# Substitutions in a minibinder against an Acinetobacter DUF3850 domain-containing protein

The target is a DUF3850 domain-containing protein from Acinetobacter.

Target sequence: MDLIEQLGGYERAKDGLHRLKLEKKDLLTCGDLIVVESEIDAALLEYRRQHNIFEVGDKVVVKDHPFWPEDYVILTVEQEHIGKWYMSAWRHATDAEIKAGKRLEVKSEN

Starting binder sequence: NEEEEENEGESEEERIAKRVMRELKEIVKMIKEAESPEEFKEILKLLEKLAKKAPPEFQLMIVNLSPTTKQLYKEAAQ

The two are predicted to dock like this:
């Protein structure tokens, strides 16, 4: 059972993280579960990555663009993007892409 | 008058697709090379013009250059 499920689902985990930040606490306790802020933050981001959920502030790239090499600029989601049809071509930037500041082409390991 | 340009046999759809592909490649190059807000505004105008004439299968590709160009415009204008 992953951390998001243990915290009661995405919205409940997100609310828990929000309260941690408001109270300036480093730990969330839920029953026997003890987690630090960074673990919840990472799990929420991974959940959004897996479910193609985009929220304002998220880093994304255009996927599968036939002319875009790996140096495509990383976009930051803004309110004006929410609900636009062209977001269907977006995916979350990976950690490596965020470090590099640009889209990286995924190549076969072989 | 431009009969000389072709290799024969291309359909009108193939000719249009080749032109749109060439224009997209040029626009991507312009986005990568531009530095001023004025350059990015011109690129946004070119994307709009291309979208008006491009076949439907190109529309997602064309429109998804716009958010990137707008973000670069905003950064250059700071």
């Amino acid at each position: 059972m992953d951390l998001i499920e243990q915290l009661g689902g995405y919205e409940r985990a997100k609310d828990g993280l929000h309260r941690l930040k408001l109270e300036k606490k480093d730990l969330l306790t839920c029953g026997d579960l003890i987690v630090v802020e960074s673990e919840i933050d990472a799990a929420l981001l991974e959940y959004r990555r897996q479910h193609n959920i985009f929220e304002v502030g998220d880093k994304v790239v255009v996927k599968d663009h036939p002319f875009w090499p790996e140096d495509y600029v990383i976009l930051t989601v803004e309110q004006e993007h929410i609900g636009k049809w062209y977001m269907s071509a977006w995916r979350h930037a990976t950690d490596a892409e965020i470090k590099a500041g640009k889209r990286l082409e995924v190549k076969s390991e072989n | 008058n431009e009969e000389e340009e072709e290799n024969e046999g291309e359909s009108e759809e193939e000719r249009i697709a080749k032109r749109v592909m060439r224009e997209l490649k040029e626009i991507v190059k312009m986005i990568k090379e531009a530095e001023s807000p004025e350059e990015f505004k011109e690129i946004l105008k070119l994307l709009e013009k291309l979208a008006k004439k491009a076949p439907p299968e190109f529309q997602l590709m064309i429109v998804n250059l716009s958010p990137t160009t707008k973000q670069l415009y905003k950064e250059a204008a700071q």

All structures and binding effects described here are predicted by computation, and none has been measured.

## Lysine 32 to glycine, leucine 60 to tyrosine

With lysine 32 changed to glycine and leucine 60 to tyrosine, binding is predicted to be disfavoured relative to the starting binder, our initial baseline. Glycine tends to loosen a helix, here the binder's second, while tyrosine adds bulk to its fourth. Neither design has a reliable placement on the target, so contacts cannot explain the result.

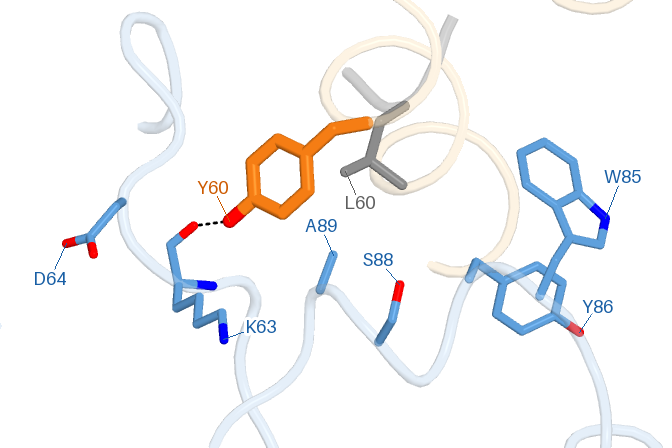
Leucine 60 to tyrosine, with the old side chain gray, the new one orange and target residues, including Trp85, Tyr86 and Ala89, blue. Here and below, any dashes link polar atoms that lie close in one sampled model; only those that persist from model to model count as bonds in the text.

## Isoleucine 31 to phenylalanine, leucine 72 to phenylalanine

In the calculations, changing both isoleucine 31 and leucine 72 to phenylalanine appears to compromise binding. The second and fourth helices each trade a branched side chain for a larger, rigid ring. These may be harder to accommodate, though the complex is too uncertain to tell.

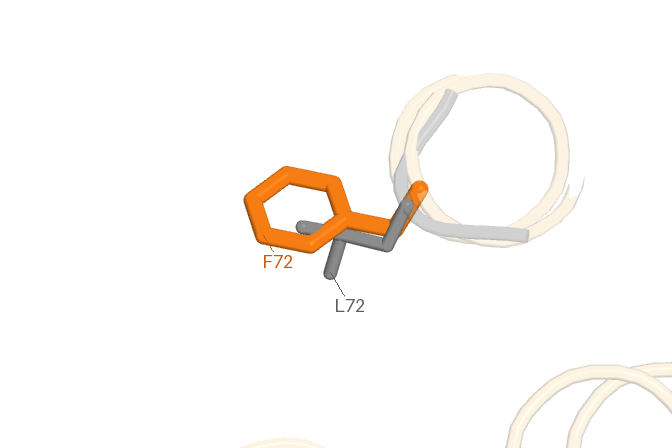
Leucine 72 to phenylalanine in overlaid binders, with no target residue close enough to draw.

## Valine 63 to alanine

Comparing valine 63 to alanine with the baseline, the predicted advantage goes to the baseline. Alanine generally suits helices but offers less hydrophobic surface. Lost packing along the fourth helix is a possible cause, with no dependable contacts to confirm it.

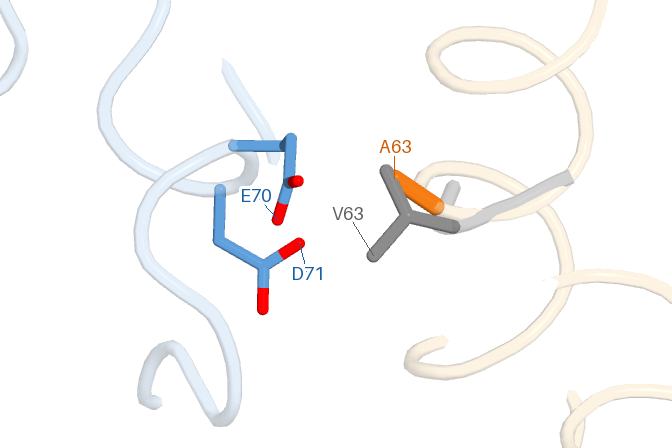
Valine 63 to alanine, overlaid near target Glu70 and Asp71.

## Valine 63 to leucine, asparagine 64 to aspartate

As a result of changing valine 63 to leucine and asparagine 64 to aspartate, predicted affinity drops. Leucine lengthens one side chain on the fourth helix, and aspartate replaces its neighbour's hydrogen-bond-donating amide with a negative charge. The binder's placement remains unresolved.

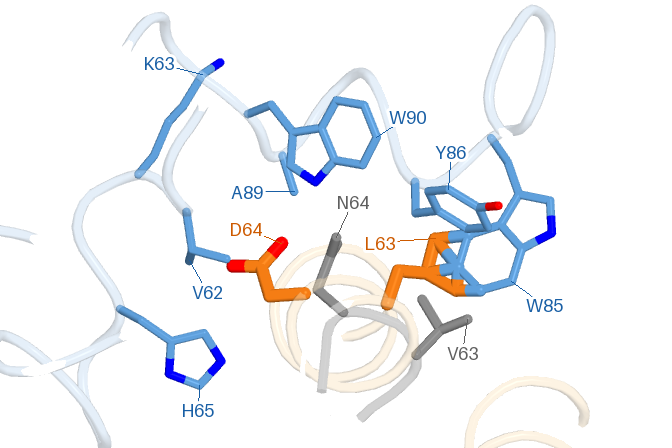
Valine 63 to leucine and asparagine 64 to aspartate, near target Val62, Trp85, Tyr86 and Trp90.

## Lysine 74 to leucine

When you change lysine 74 to leucine, computed affinity falls. A positive charge near the end of the fourth helix gives way to a hydrophobic group, but neither model establishes a target partner for it.

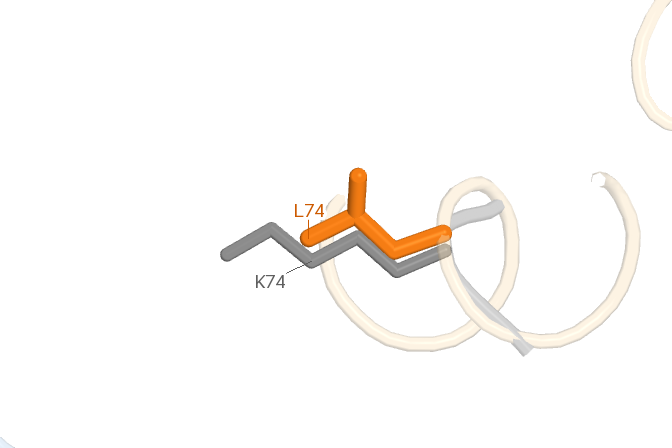
Lysine 74 to leucine in overlaid binders, with no target residue within drawing range.

## Leucine 72 to tyrosine

With leucine 72 changed to tyrosine, interaction is expected to be disfavoured. This time an aromatic ring at this fourth-helix position is tested alone. The smaller, nonpolar leucine may fit better, although no trustworthy interface shows why.

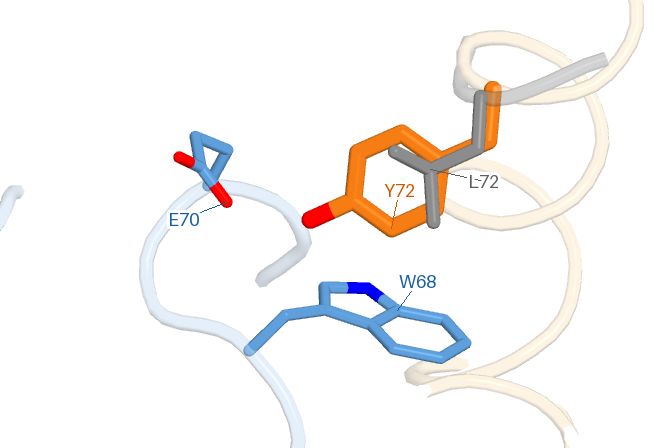
Leucine 72 to tyrosine, overlaid near target Trp68 and Glu70.

## Lysine 32 to glutamate

In the modelling, lysine 32 to glutamate appears to weaken binding. The substitution reverses a charge on the second helix and shortens the side chain's hydrocarbon stem. Either could matter, and the uncertain complex cannot separate them.

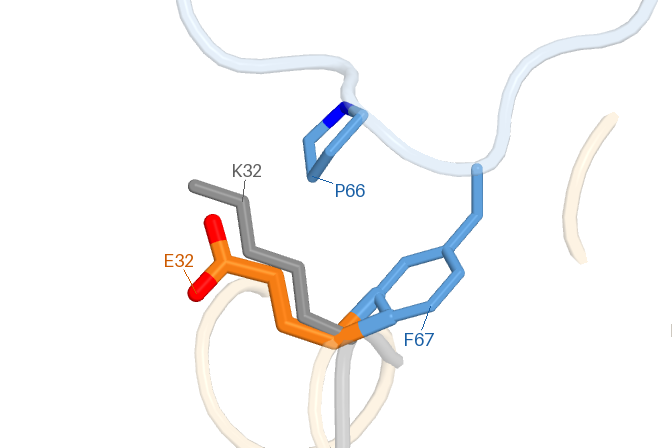
Lysine 32 to glutamate, overlaid near target Pro66 and Phe67.

## Leucine 60 to aspartate, asparagine 64 to phenylalanine

Set leucine 60 to aspartate and asparagine 64 to phenylalanine against the baseline, and predicted binding favours the baseline. Hydrophobic and polar character swap places across one turn of the fourth helix. No reliable contacts reveal which change is costly.

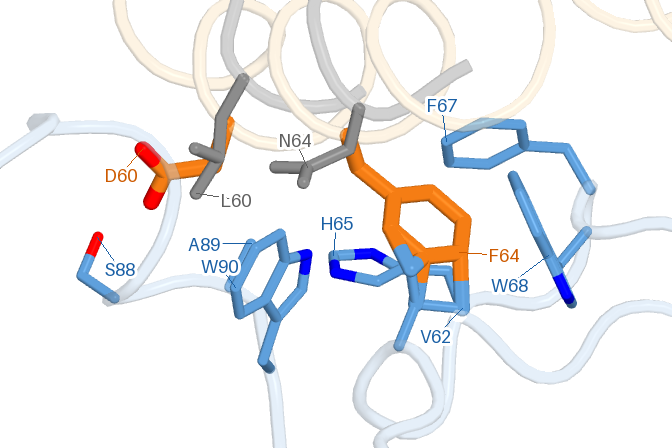
Leucine 60 to aspartate and asparagine 64 to phenylalanine, near target Val62, His65, Ala89 and Trp90.

## Valine 28 to tryptophan, isoleucine 31 to tyrosine

Changing valine 28 to tryptophan and isoleucine 31 to tyrosine results in a loss of predicted affinity. Two large rings a turn apart might crowd the second helix, but without a settled binding geometry this is conjecture.

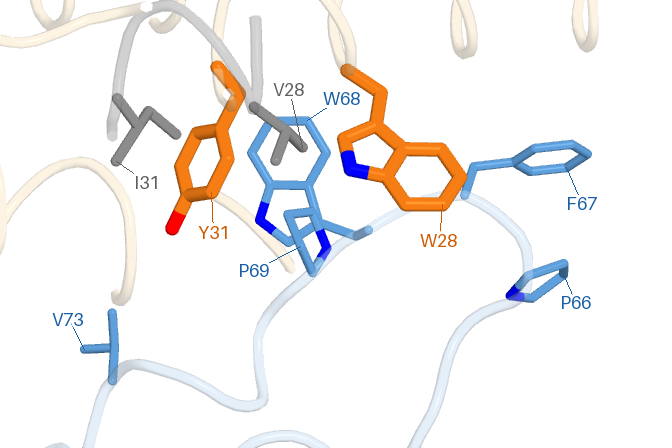
Valine 28 to tryptophan and isoleucine 31 to tyrosine, near target Pro66, Phe67, Trp68 and Pro69.

## Leucine 24 to tyrosine, lysine 74 to histidine

When you change leucine 24 to tyrosine and lysine 74 to histidine, modelled affinity falls. The second helix gains bulk, and position 74 on the fourth loses most of its positive charge. The contacts are again too doubtful to interpret.

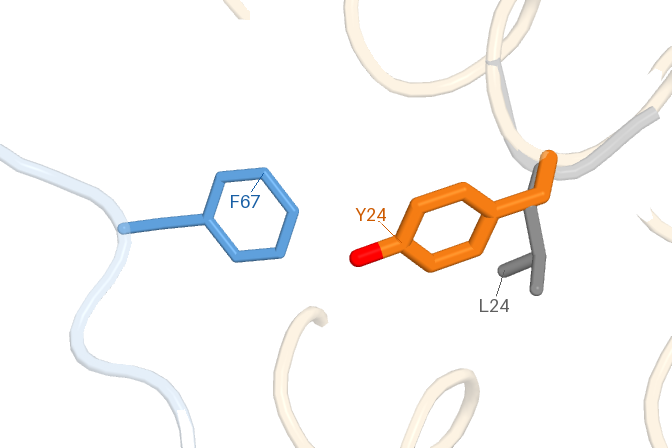
Leucine 24 to tyrosine, overlaid near target Phe67.

## Methionine 21 to isoleucine, threonine 68 to aspartate

With methionine 21 changed to isoleucine and threonine 68 to aspartate, interaction is predicted to be less favourable. A flexible side chain on the second helix becomes branched, and a neutral one on the fourth becomes charged. Where either meets the target is unclear.

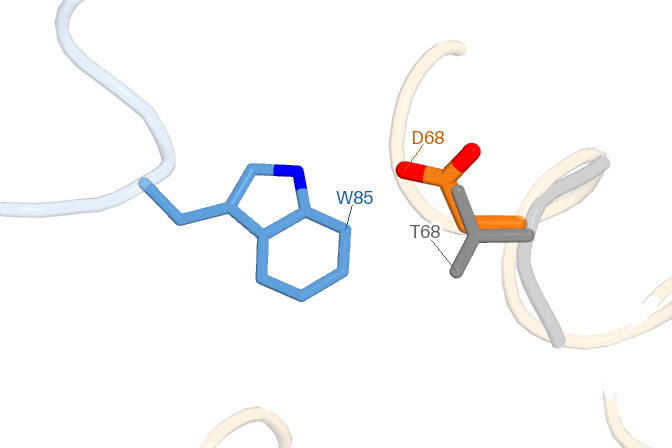
Threonine 68 to aspartate, overlaid near target Trp85.

## Leucine 60 to alanine, leucine 65 to methionine

By computation, leucine 60 to alanine with leucine 65 to methionine appears to impair binding. Both fourth-helix positions stay nonpolar, but one shrinks and the other becomes more flexible. Packing may suffer, though no well-defined complex supports that reading.

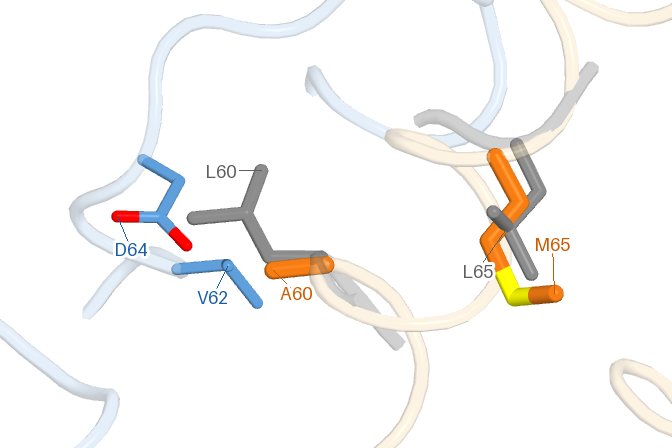
Leucine 60 to alanine and leucine 65 to methionine, overlaid near target Val62 and Asp64.

## Glutamine 59 to methionine, leucine 72 to valine

Against glutamine 59 to methionine with leucine 72 to valine, the baseline keeps the predicted advantage. The fourth helix loses a polar amide and takes on valine, a poorer helix former than leucine. Contacts offer no explanation, and the starting sequence remains the baseline.

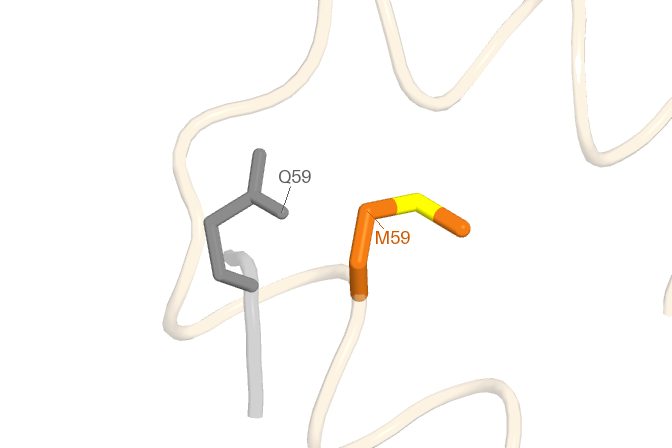
Glutamine 59 to methionine in overlaid binders, with no target residue near enough to show.

## Glutamate 6 to asparagine

As a result of glutamate 6 to asparagine, predicted affinity makes a large gain, and the binder now has a credible placement on the target. This design becomes the baseline.

Binder Asn6 sits in the first helix and makes no consistent contact with the target, so direct interactions do not explain the gain. The substitution removes one negative charge from a run of glutamates, which might ease repulsion within the binder or with acidic parts of the target.

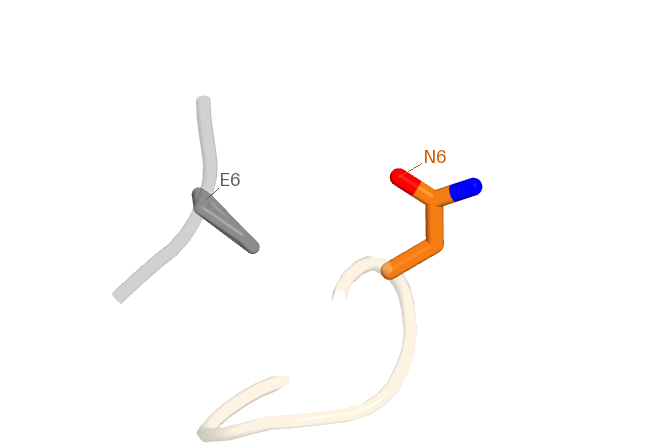
Glutamate 6 to asparagine in overlaid binders, with no target residue close enough to draw.

## Lysine 74 to leucine in the Asn6 binder

When you put lysine 74 to leucine into this baseline, predicted affinity falls sharply. Binder Lys74 forms a salt bridge with Glu78 in a target loop. Leucine cannot pair with a charge, and the variant no longer settles convincingly on the target.

The lost salt bridge is a plausible cause. It also fits the earlier setbacks with leucine and histidine here, although histidine comes with a second substitution. Lysine stays.

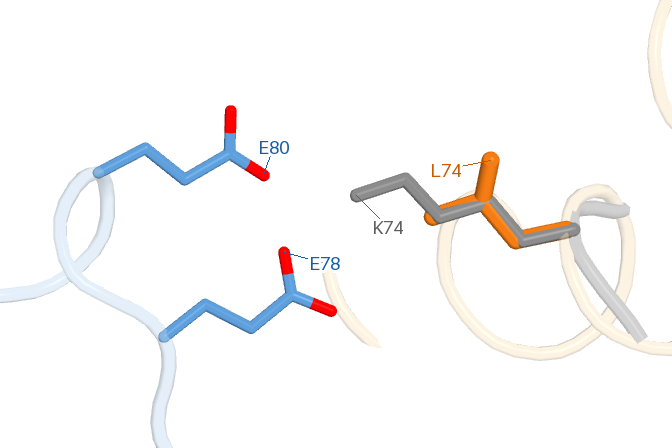
Lysine 74 to leucine, laid onto the baseline near target Glu78 and Glu80.

## Proline 67 to isoleucine, threonine 68 to tryptophan

With proline 67 changed to isoleucine and threonine 68 to tryptophan, interaction is predicted to be disfavoured. On the binder's fourth helix, Pro67 rests against target Tyr86 and Trp90, whereas Ile67 meets Leu75, His81 and Tyr86. Binder Thr68 touches target Trp68 and Tyr72 and hydrogen-bonds to the latter. The tryptophan replacing it contacts target Trp68, Val73 and Leu75 but gives up Tyr72.

The effects spread. Binder Met61 picks up target Trp68, but binder Leu24 and Val28 lose target Phe67, and Val28 also loses target Trp68. The bulky ring may cost a hydrogen bond while shifting the second helix off this aromatic loop, though neither substitution is tested alone. The baseline stands.

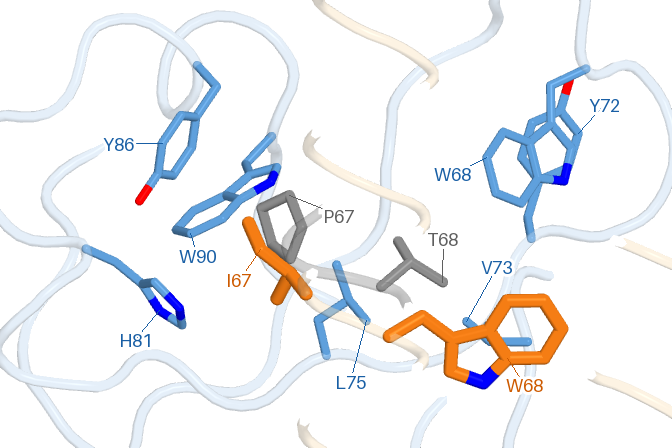
Proline 67 to isoleucine and threonine 68 to tryptophan, near target Trp68, Tyr72, Leu75, His81 and Tyr86.

## Leucine 60 to phenylalanine, glutamine 71 to leucine

In the calculations, leucine 60 to phenylalanine with glutamine 71 to leucine appears to compromise binding severely. In the baseline's fourth helix, Leu60 nestles against Trp85, Tyr86 and Ala89 on a target helix. Binder Gln71 lies against target Leu75 and hydrogen-bonds to the backbone of Ile74 and Thr76.

The variant cannot be placed reliably, so its contacts are unknown. Leucine's side chain cannot make glutamine's hydrogen bonds, and phenylalanine may fit poorly where Leu60 sits. Either could account for the decline, and neither is kept.

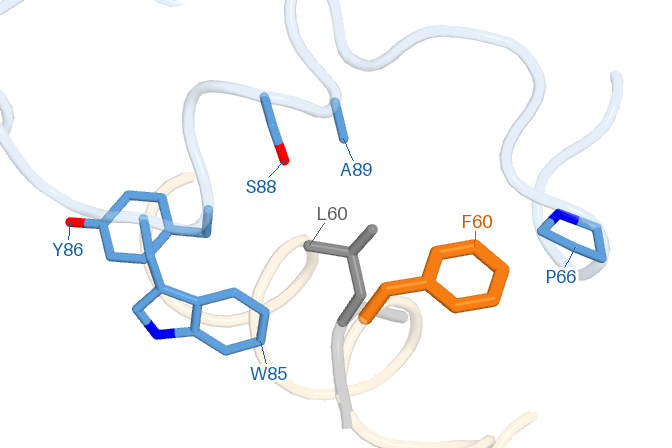
Leucine 60 to phenylalanine, laid onto the baseline near target Trp85, Tyr86 and Ala89.

## Methionine 61 to tyrosine, proline 67 to valine

Comparing methionine 61 to tyrosine plus proline 67 to valine with the baseline, the predicted advantage goes to the variant, and both fourth-helix substitutions are kept. Binder Tyr61 retains methionine's backbone hydrogen bond to target His65 and its contacts with Pro66 and Phe67, and now also leans against His65. Binder Val67 keeps target Tyr86 and exchanges Trp90 for His81. Elsewhere, binder Phe58 reaches target Phe67, and binder Lys74 adds a salt bridge to target Glu80.

Tyrosine's flat ring may cover the target loop more fully, while valine restores the backbone hydrogen that proline lacks and could steady the helix. The credit cannot be divided between them. Both valine and isoleucine at position 67 give up target Trp90, so that loss alone seems unlikely to explain the isoleucine design's setback.

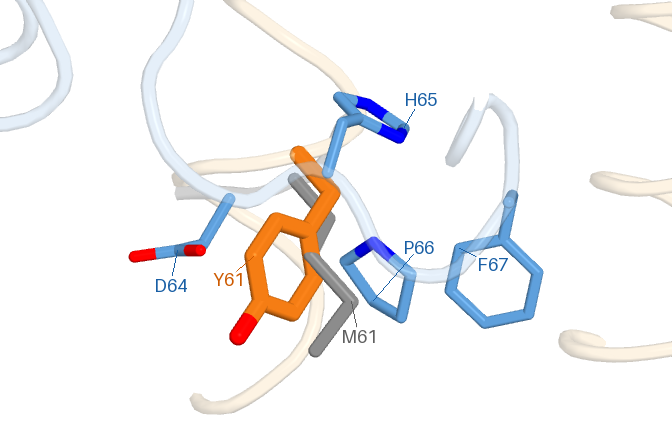
Methionine 61 to tyrosine, near target Asp64, His65, Pro66 and Phe67.

## The resulting binder

The best design carries glutamate 6 to asparagine, methionine 61 to tyrosine and proline 67 to valine. It is predicted to bind far better than the starting binder, with a confidently modelled interface.

Final binder sequence: NEEEENNEGESEEERIAKRVMRELKEIVKMIKEAESPEEFKEILKLLEKLAKKAPPEFQLYIVNLSVTTKQLYKEAAQ

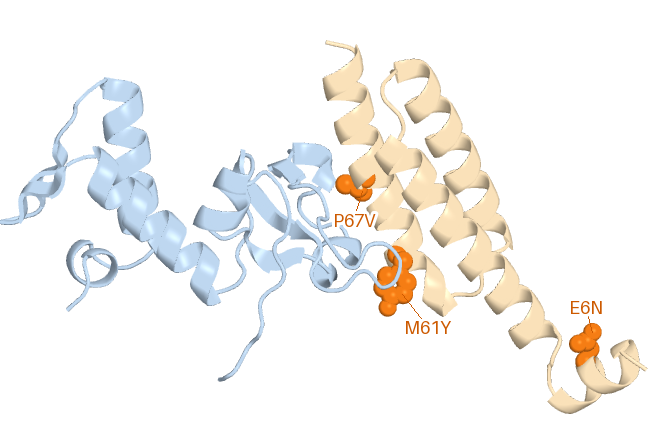
The final complex, with the target pale blue, the binder pale orange and side chains that differ from the start as orange spheres.

## What this target wants from a binder

The predictions favour hydrophobic cover for the target loop from His65 to Trp68. The binder's second helix supplies Met21, Leu24, Val28 and Ile31, joined by Lys32, presumably through its hydrocarbon stem. The fourth helix adds Leu65 and the rings of Phe58 and Tyr61. Around target Trp85 and Tyr86, the preferred design uses modest aliphatic side chains at Leu60, Val63 and Val67.

They also favour polar partners along the fourth helix. Binder Asn64 hydrogen-bonds to target Trp90 and the Tyr86 backbone, and through its own backbone to Tyr72. The small binder Thr68 also bonds to target Tyr72, the amide of binder Gln71 reaches the target backbone at Ile74 and Thr76, and the positive binder Lys74 pairs with target Glu78 and Glu80. Away from the interface, asparagine is strongly preferred over glutamate at binder position 6, for reasons the contacts leave open.

Single substitutions argue against leucine at binder position 74, alanine at 63, glutamate at 32 and tyrosine at 72. More tentatively, because the evidence comes from paired substitutions, the predictions discourage replacing Leu60, removing the amides at 64 and 71, or placing large rings at 24, 28, 31 and 68.